The target is the fluoride-specific ion channel FluC from Cyanophyceae.

Target sequence: MPASLRSPLAIILGAIPGALARYYATIFLAGLFGNDLPYATFLINFSGCVGMGLVVTLATQPALMSPDLRLLLAVGFLGSYTTFSTYALEVTSLWRMGQLGQGVLYGLGSLGIGTIGVLLGSLIARRLTI

Starting nanobody, numbered sequentially along the chain: EVQLVESGGGLVQPGGSLRLSCAASGFNFKNFSMSWVRQAPGKGLEWVAVIGGSKGYTDYVDSVKGRFTISRDNAKKSLYLQMNSLRAEDTAVYYCARDLYPYYRGLGLFDVRGQGTLVTVSS

Folding the sequences together gives this model.
């Protein structure tokens, strides 16, 4: 395979299942928890942040994660699985609909829980590599 | 079984009013946002309005703002659409729908809808 195509193909192979995983997870979680608040996007983004912490930490050890797999998972899969634009739309829609407090809690809460998610994923990866 | 049954359609003159009802069963109605969508003759589905589960938020397509009011009664598992100042362009089959993507203003997924009720606005 030409080296010029290797990285784009790894990203494409990750992005397709990542986008589909977000779509089906959104439907499943909305059906399970309801959708008065954007629980699906919140849980998808949190789980993606855990996944990013895991992938980035494992990627510091080339024997555990090849450069291609790194791109496939971090850029491809997690890049399409998580979403900032849908999260931002949900915050502004909550405000437009008169739910200012819920919008602020979701907005700031997602930021906080996301960063905790990355730290948790990194911790899990370190435990798995000892 | 999840079911949605619409009623209240009919023939009305321009400027008139109708109140549509939708009876829901087979799911936790309170948890789900609900929408009204409509289909004019020979056209596709158009989202009309959405109402949140227990939070009470609402949103409307611009063409009906100020004329239509969506409401719900969670104790009766019922959804309503009060339609005032009706116009000929409002003629359509109106469907009650469970809205899994309420923030997408009808661009998302309605996984369950009823059979519809016909509203005809004509002189």
């Amino acid at each position: 395979m030409p080296a010029s195509l290797r990285s784009p193909l790894a990203i494409i192979l990750g992005a397709i299942p990542g986008a589909l995983a977000r779509y089906y997870a959104t439907i499943f979680l909305a059906g399970l928890f309801g959708n008065d608040l954007p629980y699906a996007t919140f849980l998808i983004n949190f789980s993606g942040c855990v996944g990013m912490g895991l992938v980035v930490t494992l990627a510091t050890q080339p024997a555990l994660m090849s450069p291609d797999l790194r791109l496939l998972l971090a850029v491809g899969f997690l890049g399409s699985y998580t979403t900032f634009s849908t999260y931002a739309l949900e915050v502004t829609s909550l405000w437009r609909m008169g739910q200012l407090g819920q919008g602020v809690l979701y907005g700031l809460g997602s930021l906080g829980i996301g960063t905790i998610g990355v730290l948790l994923g990194s911790l899990i990866a370190r435990r798995l590599t000892i | 079984e999840v079911q949605l049954v619409e009623s209240g359609g009919g023939l009305v003159q321009p400027g008139g009013s109708l109140r549509l009802s939708c009876a829901a069963s087979g799911f936790n109605f309170k948890n789900f946002s609900m929408s009204w969508v409509r289909q004019a003759p020979g056209k596709g589905l158009e989202w009309v309005a959405v109402i949140g589960g227990s939070k009470g938020y609402t949103d409307y397509v611009d063409s009906v703002k100020g004329r239509f009011t969506i409401s719900r009664d969670n104790a009766k598992k019922s959804l309503y659409l009060q339609m005032n100042s009706l116009r000929a362009e409002d003629t359509a089959v109106y469907y009650c729908a469970r809205d899994l993507y309420p923030y997408y203003r009808g661009l998302g997924l309605f996984d369950v809808r009823g059979q519809g009720t016909l509203v005809t606005v004509s002189s």

All structures and binding changes described here come from computational prediction rather than measurement.

## Mutant 1: K55H

K55H replaces binder Lys55, which lies against target Asp36 and Gln99. Compared with the template (the best design so far, here the starting nanobody), the mutant shows essentially no change in predicted affinity. His55 meets target Leu37 instead, apparently an even trade, and Lys55 is retained.

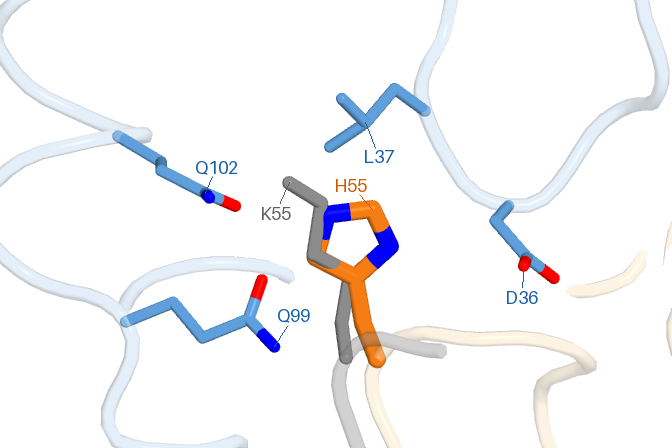
K55H beside target Asp36, Leu37 and Gln99, with the old side chain gray, the new one orange and target residues blue. In every panel, a dashed line is a polar contact in that particular model; the text counts only contacts that most of the models share.

## Mutant 2: L109A

L109A shortens binder Leu109, a CDR3 residue resting on target Ile27. After this substitution, the binder is expected to gain affinity, and the mutant becomes the template. Ala109 only grazes target Tyr23, so the contacts do not explain the gain.

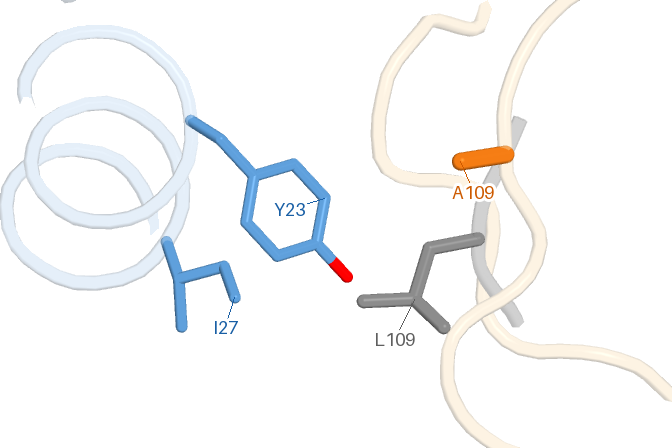
L109A with target Tyr23 and Ile27.

## Mutant 3: F32T

F32T removes the ring of binder Phe32, in CDR1, which covers target Ala30 and Gly31. The change hurts predicted binding. Thr32 finds no stable contact, and neighboring Asn31 loses its contact with target Gly34 and its backbone hydrogen bond with target Asn35. The flat ring probably suits this smooth helix end and steadies CDR1 against it.

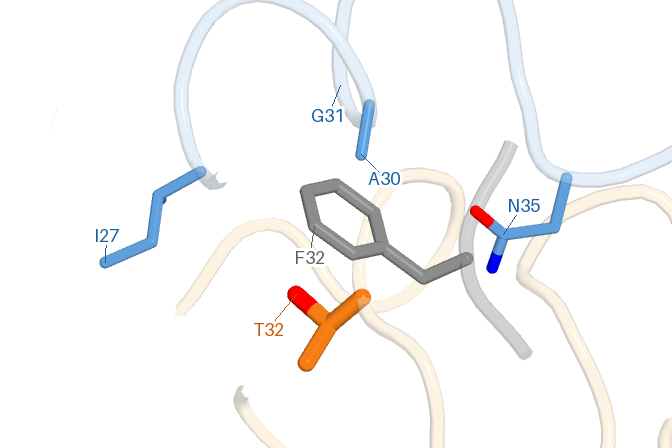
F32T with target Ile27, Ala30, Gly31 and Asn35.

## Mutant 4: G53N

G53N adds a side chain to binder Gly53, in CDR2, whose backbone hydrogen-bonds to target Asp36. Modelled binding is diminished by it. Asn53 keeps that bond and adds others to target Asn35 and Asp36, but binder Tyr57 leaves target Asp36 and binder Tyr103 leaves target Met97. Making room for the side chain may cost more than its bonds return.

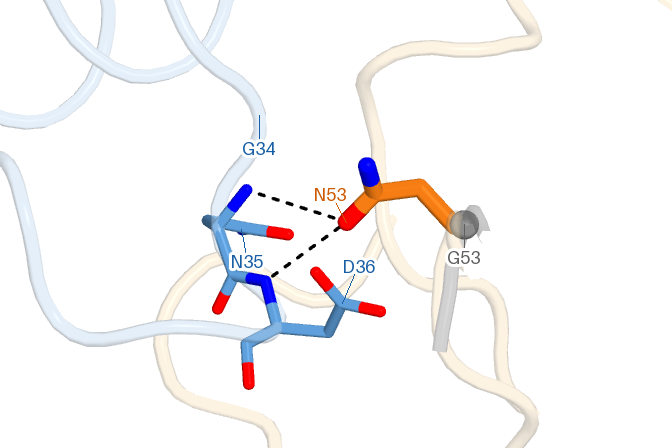
G53N with target Gly34, Asn35 and Asp36.

## Mutant 5: S54D

S54D puts an acid in place of binder Ser54, whose backbone also bonds to target Asp36. In this mutant, the predicted interaction is preserved, and the template stands. Asp54 makes the same backbone bond, which may explain the tolerance for a second negative charge nearby.

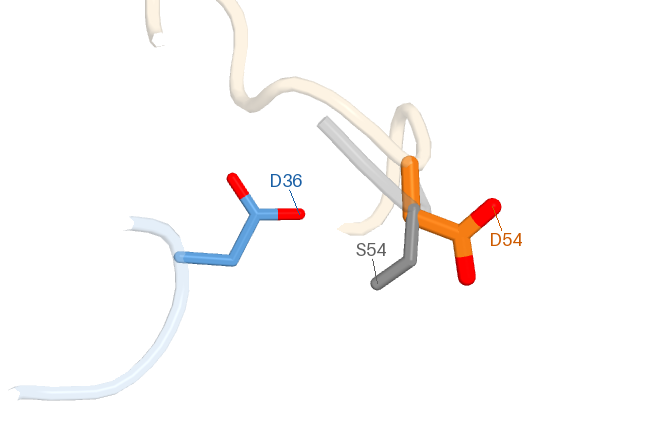
S54D with target Asp36.

## Mutant 6: Y101L

Y101L replaces binder Tyr101, a CDR3 aromatic that leans on target Thr26. Relative to the template, the mutant shows a loss of predicted affinity. Leu101 scarcely reaches that threonine, and binder Tyr103 loses contact with target Met97. Leucine seems too short to fill the ring's place.

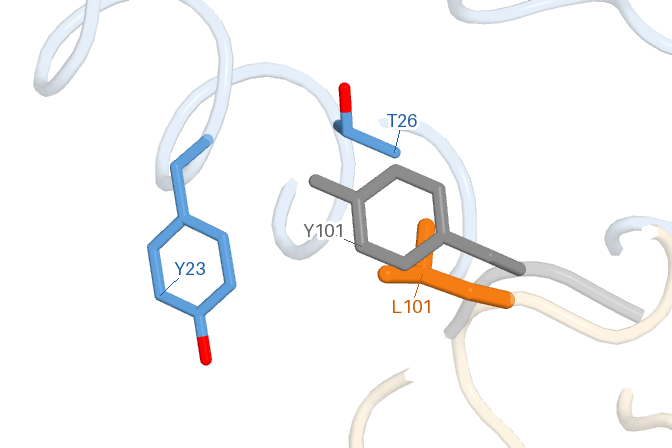
Y101L with target Tyr23 and Thr26.

## Mutant 7: G53F

G53F installs a bulky ring at binder Gly53, which engages target Asp36 through its backbone. After this substitution, a large loss of affinity is predicted. Phe53 keeps the hydrogen bond and presses against the aspartate, while binder Tyr57 again loses its contact there. Since phenylalanine fares worse than the smaller asparagine, crowding is a likely cause.

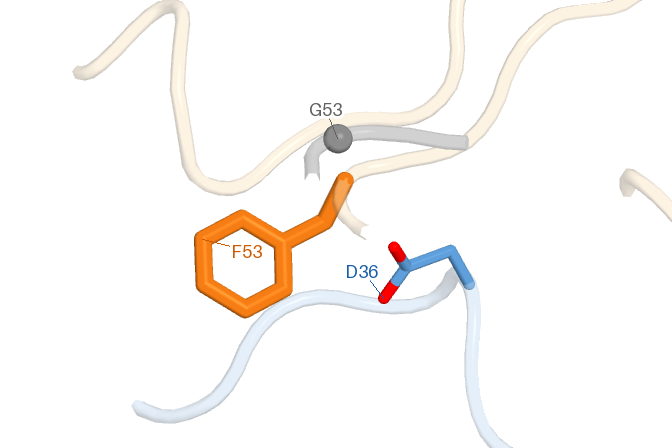
G53F with target Asp36.

## Mutant 8: K55R

K55R conserves the charge of binder Lys55, which in this template only brushes target Asp36. The change is neutral for predicted binding and is not kept. Arg55 is equally peripheral, suggesting, as histidine does, that this side chain contributes little.

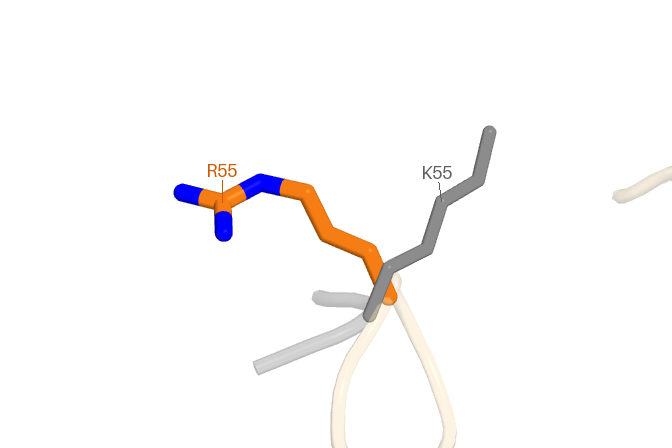
K55R, with no target residue near enough to be drawn.

## Mutant 9: D99N

D99N neutralizes binder Asp99, in CDR3, whose backbone hydrogen-bonds to target Asn35. Computed binding is enhanced by it, and L109A/D99N becomes the template.

Asn99 makes the same bond, but its surroundings shift. Binder Asn28 gains a hydrogen bond to the backbone of target Gly31, and binder Leu100 takes over from Tyr101 against target Thr26. Binder Ser33 loses its side-chain bond to target Asn35, and binder Tyr57 its contact with target Asp36. The benefit is probably indirect, with the loops settling differently once the charge is gone.

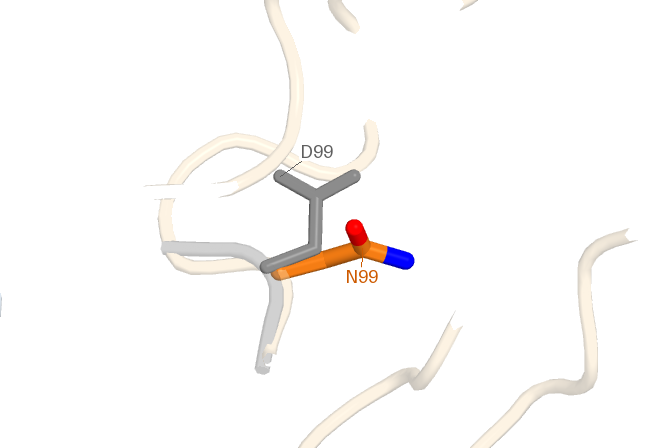
D99N, with no target residue close enough to appear.

## Mutant 10: L100P

L100P replaces binder Leu100, which nestles against target Tyr23, Thr26 and Ile27. In this mutant, the modelled interaction is weakened. Of those three partners Pro100 keeps only Ile27, and binder Asn28 loses its bond to target Gly31. Proline likely lacks the reach to cover this largely nonpolar helix face, and contacts gained elsewhere do not compensate.

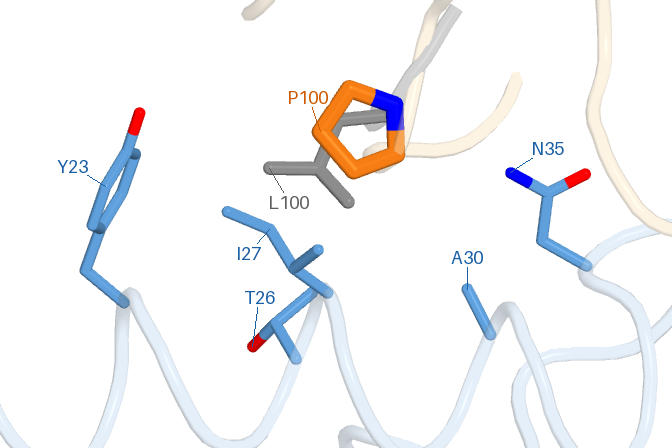
L100P with target Tyr23, Thr26, Ile27 and Asn35.

## Mutant 11: Y101L

Y101L is now made in the L109A/D99N template, where binder Tyr101 merely skims target Tyr23 and Thr26. Against this template, the mutant shows about the same predicted affinity, and tyrosine stays. Leu101 contacts target Thr86, binder Asp111 gains a hydrogen bond to target Tyr23, and binder Tyr103 leaves target Glu90. The ring is probably more dispensable here because it is less engaged.

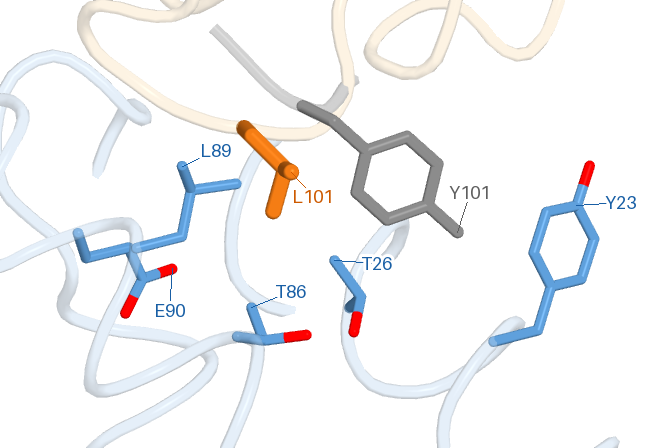
Y101L with target Tyr23, Thr26, Thr86 and Glu90.

## Mutant 12: Y103I

Y103I replaces binder Tyr103, which hydrogen-bonds to the target backbone at Asp36 and Leu37 and also contacts target Pro38, Glu90, Ser93 and Leu94. After this substitution, the binder is predicted to gain affinity, and L109A/D99N/Y103I becomes the template.

Ile103 has a single partner, the similarly hydrophobic target Leu89. Its neighbors, however, gain contacts: the Leu100 backbone bonds to target Asn35, Tyr101 reaches target Thr86, and Pro102 meets target Pro38. The smaller residue may let CDR3 seat better as a whole.

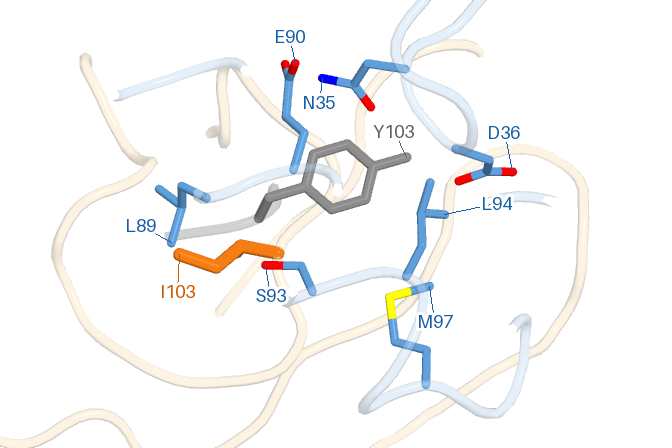
Y103I with target Asp36, Leu89, Glu90, Ser93 and Leu94.

## Mutant 13: S33D

S33D introduces a charge at binder Ser33, whose backbone hydrogen-bonds to target Asn35. The change severely hurts predicted binding. Asp33 is almost out of contact, and backbone bonds are lost from binder Gly53 to target Asp36 and from binder Asn99 and Leu100 to target Asn35. A carboxylate is plausibly costly to bury here and may repel target Asp36, unsettling all three CDRs.

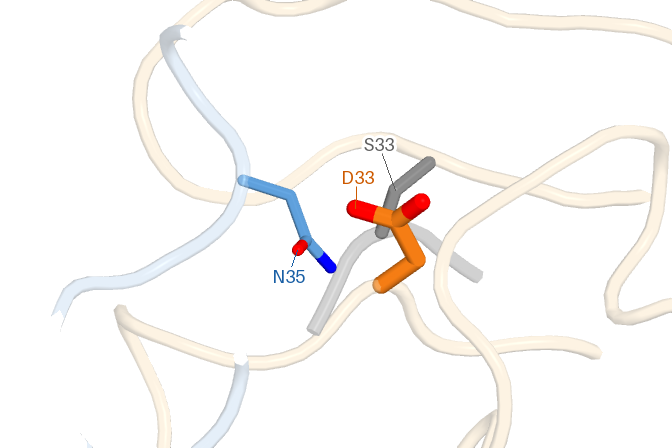
S33D with target Asn35.

## Mutant 14: S33F

S33F gives the same binder serine, bonded to target Asn35, a large nonpolar replacement. Predicted binding is diminished by it. Phe33 lies against target Asn35 and Met97 but lacks the backbone bond, and binder Lys55 loses its own to target Asp36. As with aspartate, disturbed hydrogen bonding to this target loop is the likely cost.

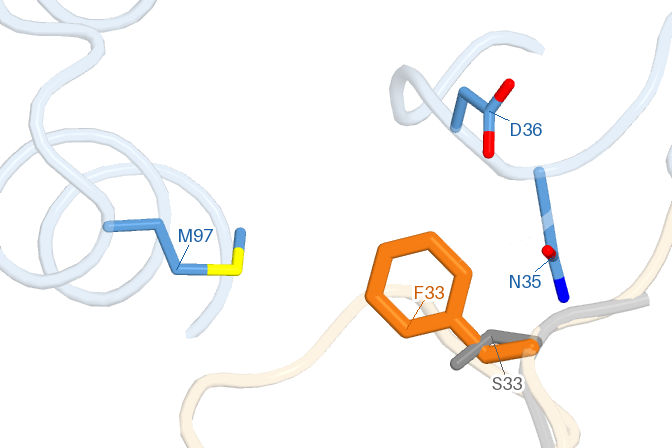
S33F with target Asn35, Asp36 and Met97.

## Mutant 15: F32Y

F32Y adds a hydroxyl to binder Phe32, the ring over target Ala30 and Gly31. In this mutant, the computed interaction is greatly weakened. Tyr32 keeps both contacts and hydrogen-bonds to the target backbone at Ile27 and Gly31, while binder Asp111 no longer rests against target Tyr23. These contacts do not account for so large a loss, though burying a polar group may contribute.

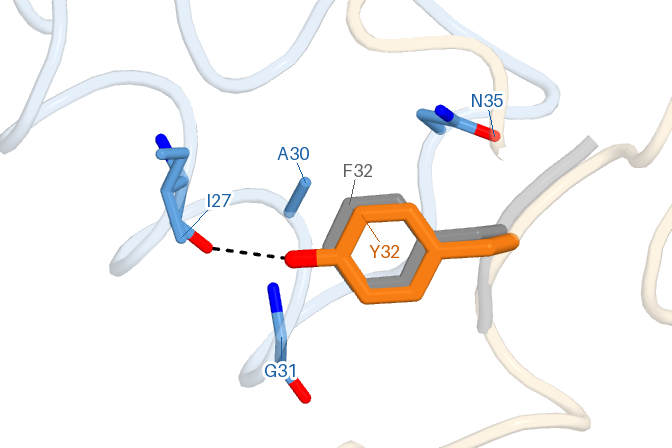
F32Y with target Ile27, Ala30, Gly31 and Asn35.

## Mutant 16: L100T

L100T replaces binder Leu100, which spans target Tyr23, Thr26 and Ile27 and now bonds through its backbone to target Asn35. Compared with the template, the mutant shows a large loss of predicted affinity. Thr100 retains only the Ile27 contact, and binder Asn28 and Asp111 lose their hydrogen bonds to the target. Like proline, threonine appears too short for this patch, and its polarity may add to the penalty.

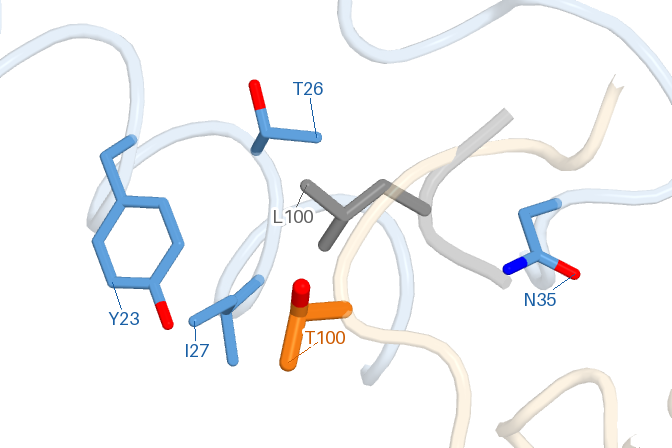
L100T with target Tyr23, Thr26, Ile27 and Asn35.

## Mutant 17: Y101V

Y101V shrinks binder Tyr101, which in this template bridges target Thr26, Thr86 and Glu90. After this substitution, affinity is expected to fall sharply. Val101 makes only glancing contacts with target Asn35, Thr86, Leu89 and Glu90. Together with the two leucine mutants, this suggests that losing the ring is costly when it is well seated.

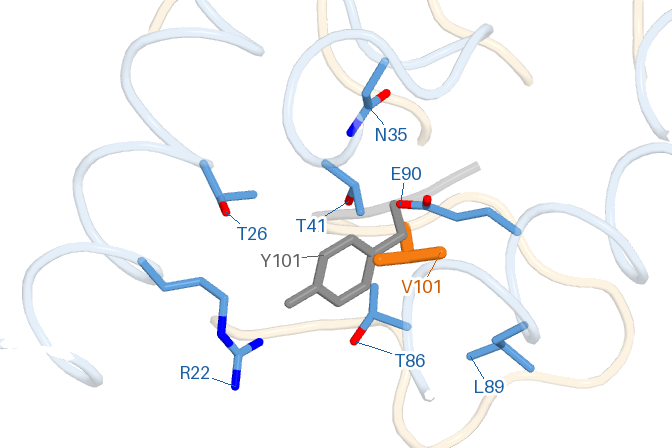
Y101V with target Thr26, Asn35, Thr86, Leu89 and Glu90.

## Mutant 18: P102G

P102G removes the ring of binder Pro102, which lies along target Asn35 to Pro38 and against target Glu90. The change is neutral for modelled binding, and proline is kept. Gly102 only brushes target Asn35, but binder Ser33 gains hydrogen bonds to target Asn35 and Asp36, and binder Ile103 reaches that aspartate. These gains may offset the lost packing.

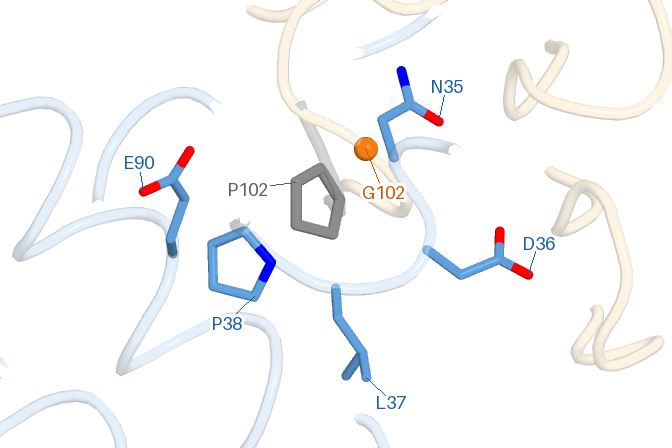
P102G with target Asn35, Asp36, Leu37, Pro38 and Glu90.

## The final design and the target's preferences

The best design is L109A/D99N/Y103I, whose interface is modelled with confidence and whose predicted binding is far better than that of the starting nanobody.

Final sequence: EVQLVESGGGLVQPGGSLRLSCAASGFNFKNFSMSWVRQAPGKGLEWVAVIGGSKGYTDYVDSVKGRFTISRDNAKKSLYLQMNSLRAEDTAVYYCARNLYPIYRGLGAFDVRGQGTLVTVSS

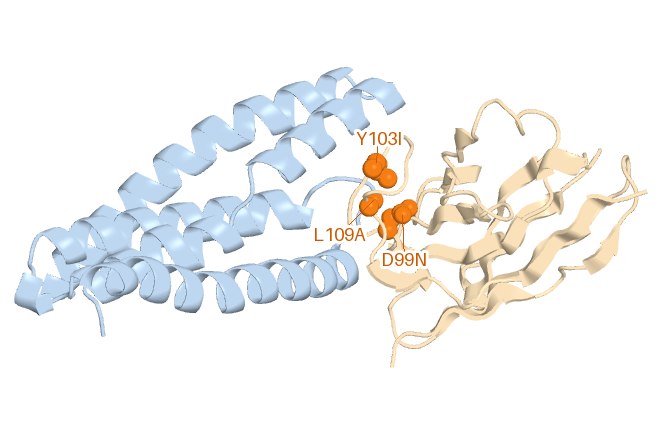
The final complex, with the target pale blue, the binder pale orange and the side chains of L109A/D99N/Y103I as orange spheres.

The predictions favor a binder that grips the target loop at Asn35 and Asp36 with backbone hydrogen bonds from all three CDRs. Small residues suit this grip, namely binder Ser33 and Gly53, along with neutral asparagine rather than aspartate at position 99. Bulk at 33 or 53 and an acid at 33 are disfavored, whereas positions 54, 55 and 102 tolerate the substitutions tried.

On the surrounding helices, the predictions favor closely fitted nonpolar and aromatic side chains: binder Phe32 over target Ala30 and Gly31, binder Leu100 across target Tyr23, Thr26 and Ile27, and binder Tyr101 between target Thr26, Thr86 and Glu90. Shortening these side chains where they are engaged, or adding a hydroxyl to Phe32, is best avoided. At binder positions 103 and 109, the smaller isoleucine and alanine are preferred although they touch less of the target, so a side chain is better judged by the fit of the whole interface than by its own contacts.